# Changing a minibinder against a bacterial nucleotidyltransferase family protein

The target is a bacterial protein of the nucleotidyltransferase family, possibly a single domain of it. Its site spans strands, neighbouring loops and a little helix, mixing hydrophobic side chains with acidic and basic ones.

Target sequence: MQNKSFFQKIILEFNKRNIRYILIGRQAVVLYGKPVTSFDYDLWVHPDDREKVFNILEKKGLSPSSTPEKKKPIVFFVKEFYKIDVFFVRKFGKLSFEECYERANIFKEGKFFIRVASPENLIKLKKMRHPLELKDKEDINFLKRFL

The starting binder, a helical miniprotein of 63 residues: PPLTEAELEEEMREVFEEFDFDEEEREFFKRKFRESGYTSFTDSVLASLQDWDNYYYDEQYGQ

The two are predicted to dock like this:
């Protein structure tokens, strides 16, 4: 029997509770085939699901960098080595949550599934970074293979 | 074309009312806007969230 990672257990609960999320950032690139070991995860979550996400993550023992009553667009949830960065916004620049959510890819393993930003949208997100670091340029070049 | 000063002040007010930013965050996003080519403060803030994420992490855990 496969044991699920701590992050996978979070995603299972998000799926059960119908949380509107998209995995972005470096872990999303890993799922497209670039092997990297990291405990840092970036999730884009619809702002209306803020309170549910706080409830889920705090019950799993993660400590938030803010409270749900404060309208922070980014909240870090930390436990041990894990850092889950959650972006509670409807847009990154002009890139809308709804459009990216509809285009996201679903990765499945048995009953587990995870919603992951498309390669095109990951590239758009990485290109918003300033400065654009070498690792971002390498990730962008890797992702272009899927266009 | 760039916003007038009045338009910029109104956009900043709207953003800072929507997001509960502290003074450090407000100064960060004002700096990002001044350094960017964006003509909208709102668009600049929303495009710079990943940069804030990296900046905050470095301040808290990096150095």
């Amino acid at each position: 029997m496969q044991n699920k990672s701590f992050f996978q257990k979070i995603i299972l609960e998000f799926n059960k509770r119908n949380i509107r999320y998209i995995l972005i950032g470096r872990q999303a690139v890993v799922l497209y085939g670039k092997p990297v070991t990291s405990f840092d995860y970036d999730l884009w979550v619809h702002p209306d699901d803020r309170e549910k996400v706080f409830n889920i993550l705090e019950k799993k023992g993660l400590s938030p960098s803010s409270t749900p009553e404060k309208k922070k667009p980014i909240v870090f949830f930390v436990k041990e080595f894990y850092k889950i960065d959650v972006f509670f916004v409807r847009k990154f620049g002009k890139l809308s949550f709804e459009e990216c959510y509809e285009r996201a890819n679903i990765f499945k393993e048995g009953k587990f599934f995870i919603r992951v930003a498309s390669p095109e949208n990951l590239i758009k997100l990485k290109k918003m970074r300033h400065p654009l670091e070498l690792k971002d340029k390498e990730d962008i070049n890797f992702l272009k293979r899927f266009l | 074309p760039p916003l007038t000063e009045a338009e910029l002040e109104e956009e900043m007010r709207e953003v800072f009312e929507e997001f509960d930013f502290d003074e450090e965050e407000r100064e960060f996003f004002k700096r990002k806007f001044r350094e960017s080519g964006y003509t909208s403060f709102t668009d600049s803030v929303l495009a710079s969230l990943q940069d804030w994420d990296n900046y905050y992490y470095d301040e808290q855990y990096g150095q």

The binder's third helix supplies most of the starting interface, lying across the target's Ile74, Phe76, Phe87, Val89 and Phe92. The end of its first helix and the following loop meet the target's Lys72 and Pro73. All structures and outcomes here are computed predictions, with nothing measured.

1. Could changing the binder's Phe19 to Asp and Leu46 to Asp weaken the predicted interaction? Yes, it likely weakens it greatly. Phe19, in the first helix, touches the target's Pro73 and Val89, while Asp19 keeps only Pro73. In the third helix, Asp46 gains a salt bridge to the target's Lys91 but gives up leucine's contact with Val89 and its backbone hydrogen bond to Gly93. Charges probably suit this hydrophobic patch poorly, though neither change can be blamed alone.

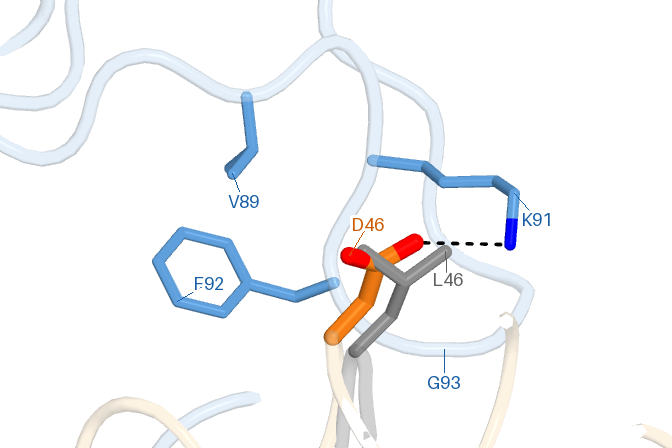
Leu46 to Asp, with the old side chain gray, the new one orange, and the target's Val89, Lys91, Phe92 and Gly93 blue. Here and below, any dashes link polar atoms that lie close in one sampled model; the discussion ignores those that don't recur across predictions.

2. If only predicted gains are worth keeping, does Phe21 to Leu with Tyr57 to Phe qualify? It doesn't; modelled binding is about flat. Loop residue 21 loses the target's Pro73 and just grazes Lys72. Third-helix residue 57 keeps the target's Lys83 and adds Phe76 and Val78. A loss and a gain in packing may cancel, or both may matter little.

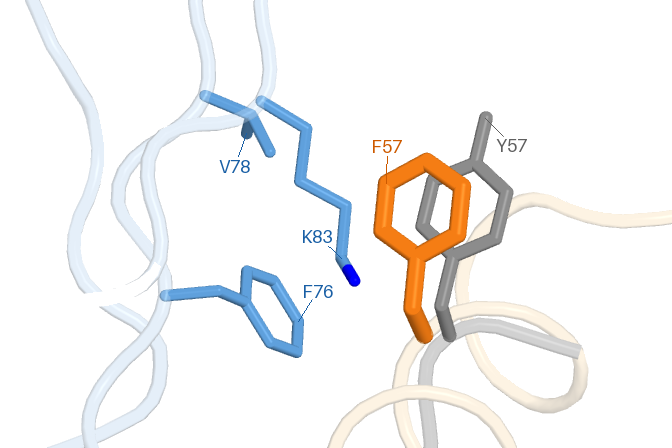
Tyr57 to Phe beside the target's Phe76, Val78 and Lys83, with the old binder laid onto the new pose.

3. Would Lys32 to Glu with Gln50 to Asn strengthen the binder's modelled grip? No, it is predicted to be far weaker. Lys32, in the second helix, hydrogen-bonds to the backbone of the target's His130. Gln50, in the third, bonds to the target's Arg129 and the backbone of Leu125. Reversing one charge and shortening the other side chain could disrupt these links, but the variant cannot be placed reliably enough to tell.

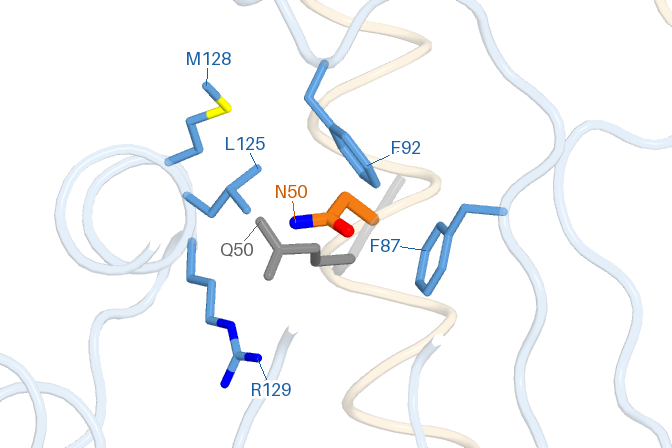
Gln50 to Asn, laid onto the earlier pose, near the target's Phe87, Leu125 and Arg129.

4. Would Gln50 to Glu with Tyr56 to Ser, both in the third helix, be a gain or a loss for predicted binding? Neither one. Glu50 forms a salt bridge with the target's Arg129 but sits near its like-charged Asp42 and Asp85, so attraction and repulsion may offset each other. The small Ser56 keeps little of tyrosine's contact with the target's Phe76.

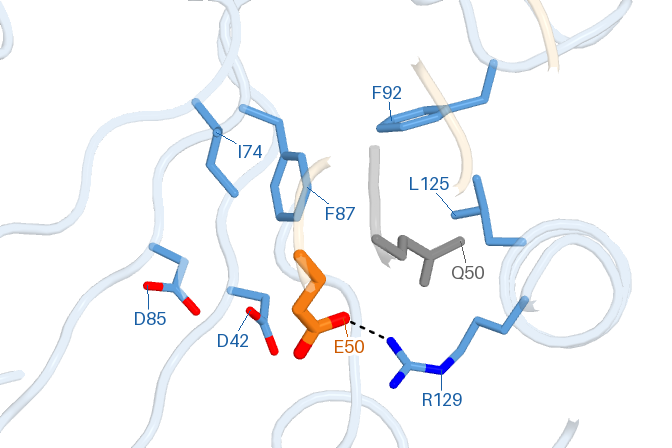
Gln50 to Glu among the target's Asp42, Asp85, Phe87 and Arg129.

5. Is Tyr56 to Phe bad news for predicted binding? No, it's neutral news. Without its hydroxyl, this third-helix ring has no stable target contact, while the binder's Trp52 now meets the target's Phe76 and may compensate. Together with variant 4, this suggests that Tyr56 is dispensable.

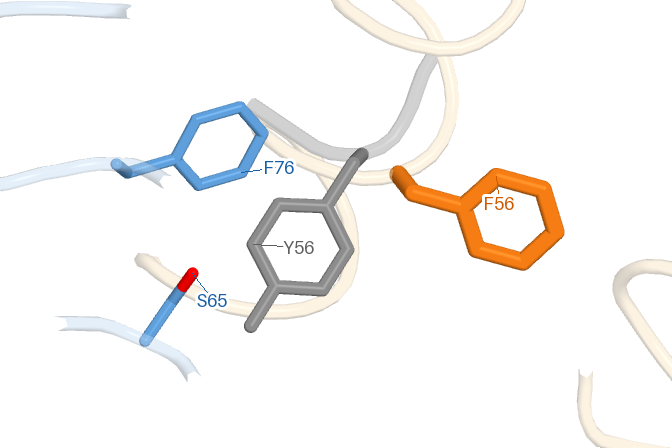
Tyr56 to Phe beside the target's Ser65 and Phe76.

6. Could Asp43 to Tyr weaken the modelled interaction? Yes, it is expected to weaken it greatly. Asp43, in the third helix, forms a salt bridge with the target's Lys94, which a neutral ring cannot do. Yet variants 2 and 4 lose that bridge harmlessly. With no trustworthy placement for this variant, the contacts leave the size of the loss unexplained.

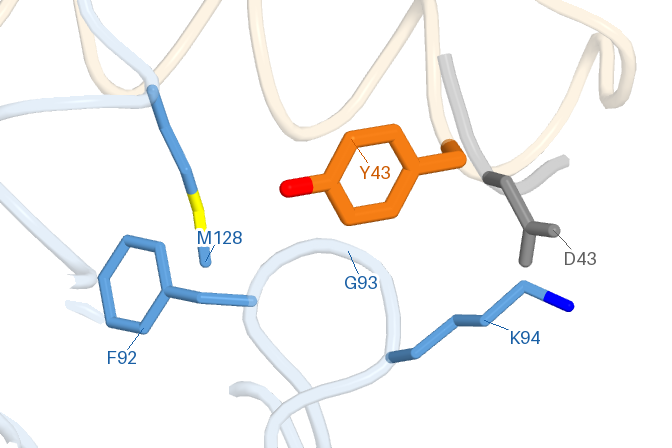
Asp43 to Tyr, laid onto the earlier pose, near the target's Phe92, Gly93, Lys94 and Met128.

7. On a budget that covers only predicted improvements, does Leu46 to Arg qualify? It doesn't; computed binding goes down. Arginine keeps the third helix's backbone hydrogen bond to the target's Gly93, but loses Val89 and Phe92 and brings positive charge close to Lys91. Read alongside variant 1, this suggests that the position needs hydrophobic packing more than charge of either sign.

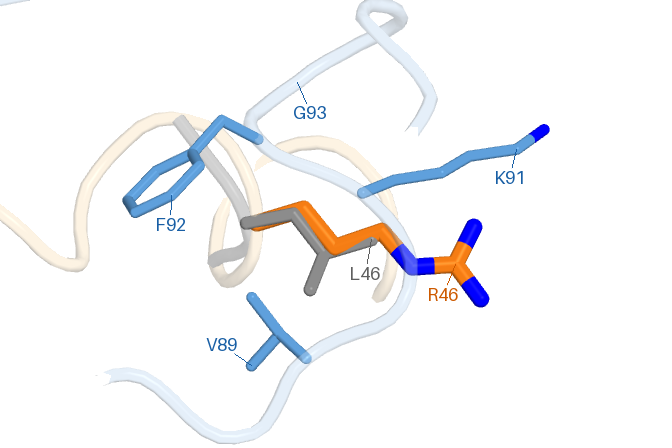
Leu46 to Arg beside the target's Val89, Lys91, Phe92 and Gly93.

8. Would Lys32 to Glu alone strengthen the predicted grip? No, it weakens it greatly, enough that it could account for variant 3. Glutamate cannot donate lysine's hydrogen bond to the backbone of the target's His130, and it finds no lasting contact as the binder shifts. Since variants 2 and 4 tolerate losing that bond, the charge reversal in the second helix may be the real problem.

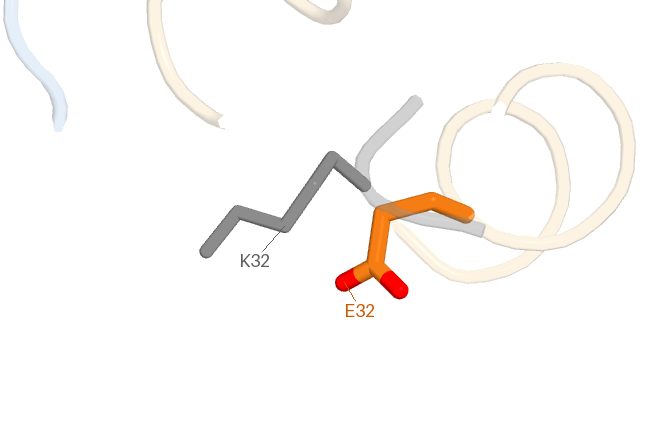
Lys32 to Glu, with the old binder laid onto the new pose and no target residue close enough to draw.

9. Would Asp53 to Ser be a gain or a loss for predicted binding? A gain. In the third helix, Asp53 lies against the target's Ile74, Phe76 and Phe87, close to its acidic Asp42 and Asp85. Serine keeps the Ile74 contact and hydrogen-bonds to the target's Lys83 and Asp85, probably replacing repulsion with a favorable polar fit. The binder's Gln50 also gains a bond to the target's Asp42, and the binder's Tyr38 engages the target's Met128 and His130. This replaces the start as the best design so far, and Ser53 carries forward.

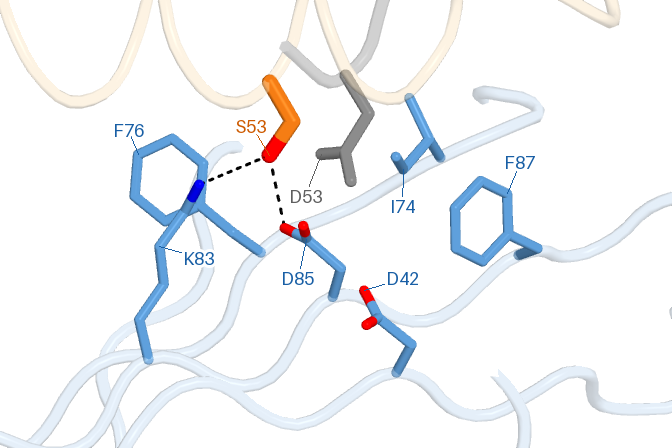
Asp53 to Ser among the target's Asp42, Ile74, Lys83 and Asp85.

10. Frankly, is Asn54 to Asp bad news for modelled binding? No, it stays about the same. This third-helix residue trades a hydrogen bond to the target's Lys83 for a salt bridge. Its new charge also lies near the target's Asp85, which may cancel the benefit.

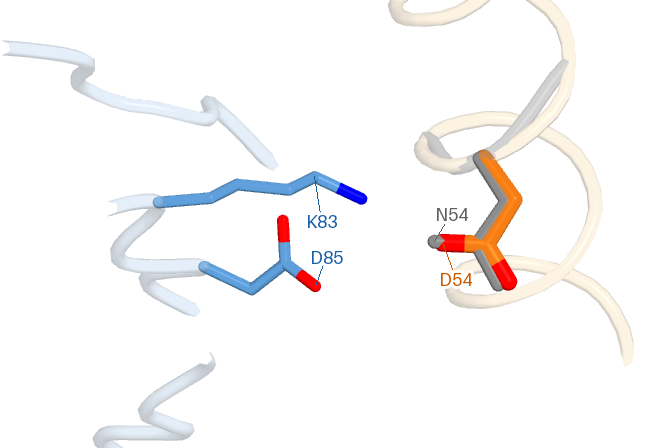
Asn54 to Asp beside the target's Lys83 and Asp85.

11. Could Phe21 to Tyr with Tyr38 to Asp, both in loops, weaken the predicted interaction? Yes, it likely does. Tyr21 still rests on the target's Pro73. Asp38 hydrogen-bonds to the target's His130, but loses tyrosine's packing there and its bond to the Met128 backbone. The contacts differ more at position 38, though that does not establish which change is responsible.

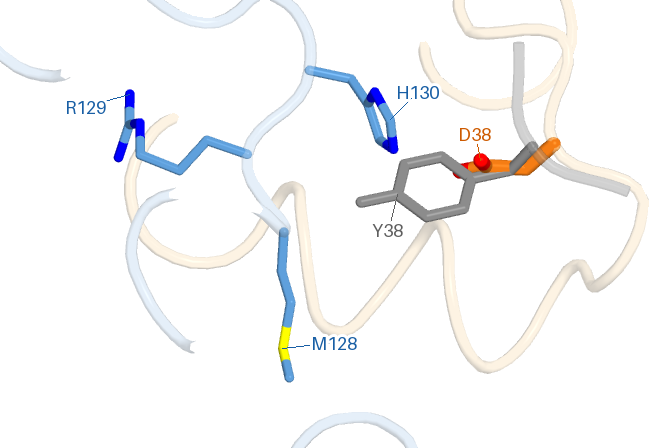
Tyr38 to Asp near the target's Met128, Arg129 and His130.

12. Does Asp43 to Asn with Leu49 to Ile qualify as a predicted improvement? It doesn't; computed binding falls steeply. Both sit in the third helix, where residue 43 only brushes the target before and after. Leu49 touches the target's Pro73, Ile74 and Phe87, but isoleucine misses Phe87, and the binder shifts. Branching nearer the backbone may spoil the fit, though Asn43 could contribute too.

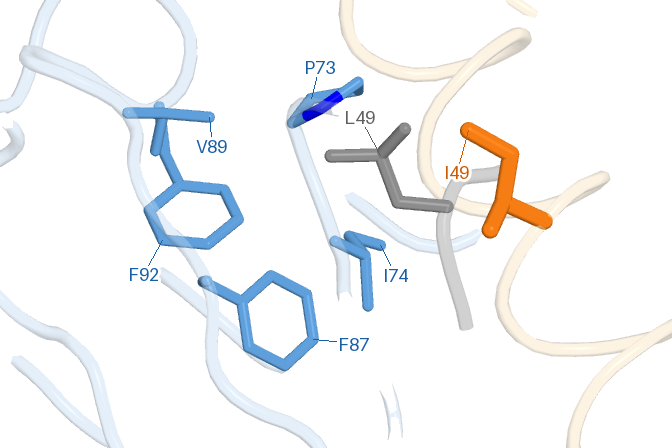
Leu49 to Ile among the target's Pro73, Ile74 and Phe87.

13. Would Gln50 to Pro strengthen the modelled grip? No, predicted binding stays roughly where it was. Hydrogen bonds to the target's Asp42, Asp85 and Arg129 give way to nonpolar contact with Phe87. Proline often disrupts helices, yet the third helix appears to tolerate it here, suggesting that glutamine's bonds are replaceable.

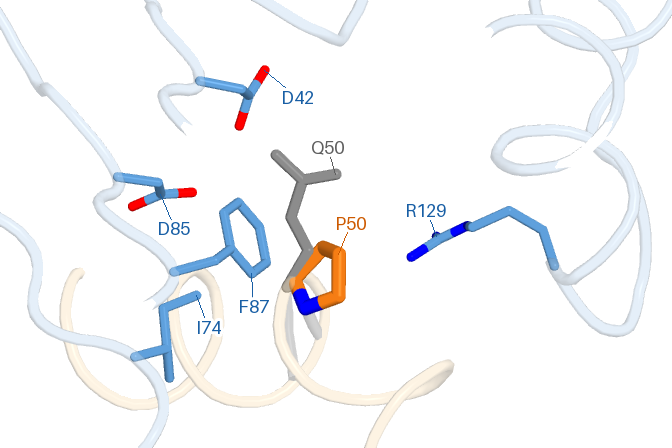
Gln50 to Pro among the target's Asp42, Asp85, Phe87 and Arg129.

14. Would Asp20 to Glu with Leu49 to Arg be a gain or a loss for predicted binding? A large loss. Loop residue Asp20 has a backbone hydrogen bond to the target's Lys72, which glutamate could in principle keep. Arginine puts a charge where the third helix meets the target's hydrophobic Pro73, Ile74 and Phe87. That is the likelier cause, but the changes come together and the variant's placement is too uncertain to interpret.

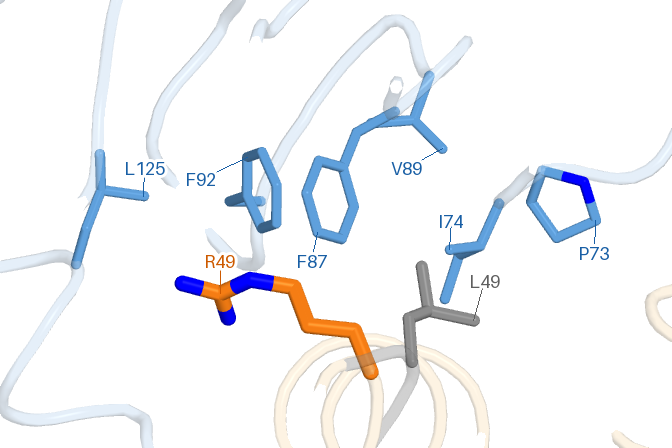
Leu49 to Arg near the target's Pro73, Ile74, Phe87 and Phe92.

15. Is Phe19 to Leu with Tyr38 to Arg bad news in the prediction? Yes, modelled binding suffers. In the first helix, the smaller Leu19 keeps the target's Pro73 but loses Val89. In the loop, Arg38 keeps the bond to the target's Met128 backbone but no longer lies against His130. Losing either aromatic ring could explain the decline.

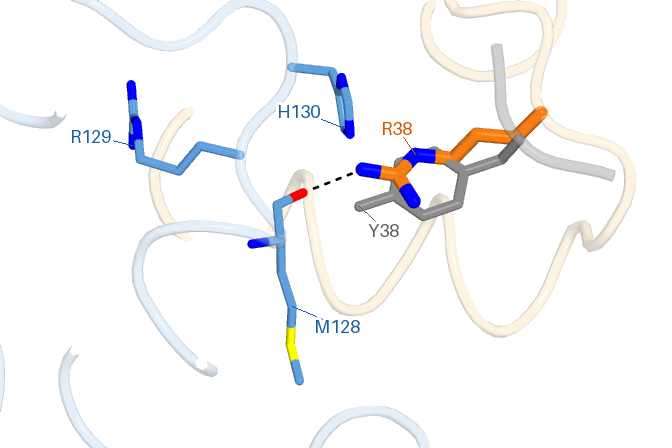
Tyr38 to Arg near the target's Met128, Arg129 and His130.

16. Could Gln50 to Asp weaken the predicted interaction? Unlikely; it should stay similar. This third-helix residue exchanges hydrogen bonds to the target's Asp42, Asp85 and Arg129 for a salt bridge with Arg129. As with glutamate in variant 4, the nearby arginine probably makes an acid acceptable.

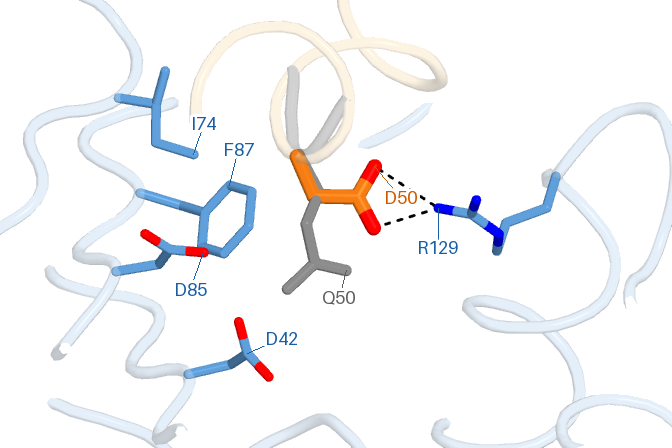
Gln50 to Asp among the target's Asp42, Asp85 and Arg129.

17. With room only for predicted gains, does Glu5 to Pro with Tyr38 to Glu qualify? It qualifies; computed binding goes up. Residue 5, early in the first helix, has no persistent target contact in either form. Loop residue 38 loses its bond to the target's Met128 backbone and now only skims His130, so the contacts do not explain the gain. Proline can suit the start of a helix, but neither change is tested alone. Both carry forward with Ser53 in the best design so far.

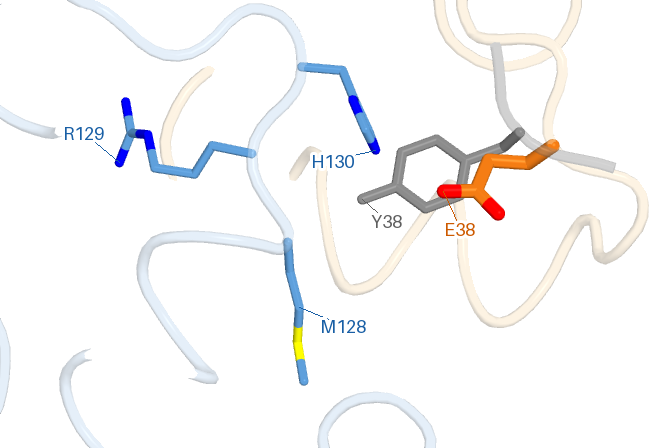
Tyr38 to Glu near the target's Met128, Arg129 and His130.

18. Would Leu49 to Met strengthen the modelled grip? No, it is predicted to weaken it. From the third helix, methionine keeps the target's Pro73, Ile74 and Phe87 and also reaches Val89 and Phe92. Meanwhile, the binder's Ser53 loses its hydrogen bond to the target's Lys83. The longer, more flexible side chain may fit less well despite touching more of the surface.

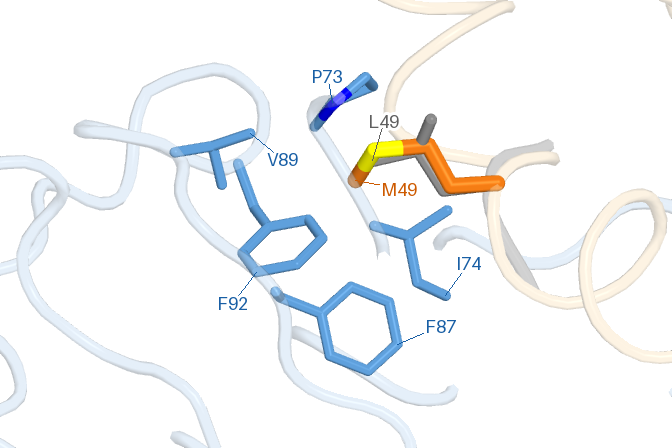
Leu49 to Met among the target's Pro73, Ile74, Phe87, Val89 and Phe92.

The best design overall is variant 17, which carries Glu5 to Pro, Tyr38 to Glu and Asp53 to Ser. It is predicted to bind far better than the start, with a confidently modelled interface.

Final sequence: PPLTPAELEEEMREVFEEFDFDEEEREFFKRKFRESGETSFTDSVLASLQDWSNYYYDEQYGQ

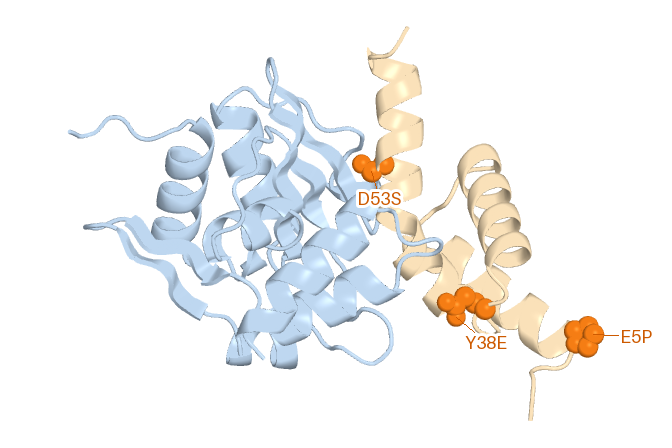
The whole final complex, with the target pale blue, the binder pale orange, and the changed side chains Pro5, Glu38 and Ser53 as orange spheres.

The predictions favor a binder anchored by hydrophobic residues on its third helix. Leu46 covers the target's Val89 and Phe92, and Leu49 fits against the target's Pro73, Ile74 and Phe87. Every variant that replaces either leucine fares worse, even with methionine at 49. Around them, the binder's Phe19 and Phe21 rest on the target's Pro73, while its Tyr57 and Tyr61 cover the target's Phe76 and Val78.

The clearest favorable change is a small, neutral hydrogen-bonding side chain at binder position 53, facing the target's acidic Asp42 and Asp85. Binder positions 50, 54 and 56 accept several alternatives between them without predicted gain. Pro5 and Glu38 are favored as a pair, for reasons that remain unclear.

The predictions argue against charges on the binder's hydrophobic anchors, glutamate in place of Lys32, and tyrosine in place of Asp43. They also give little reward to a new salt bridge that costs hydrophobic packing or brings like charges together.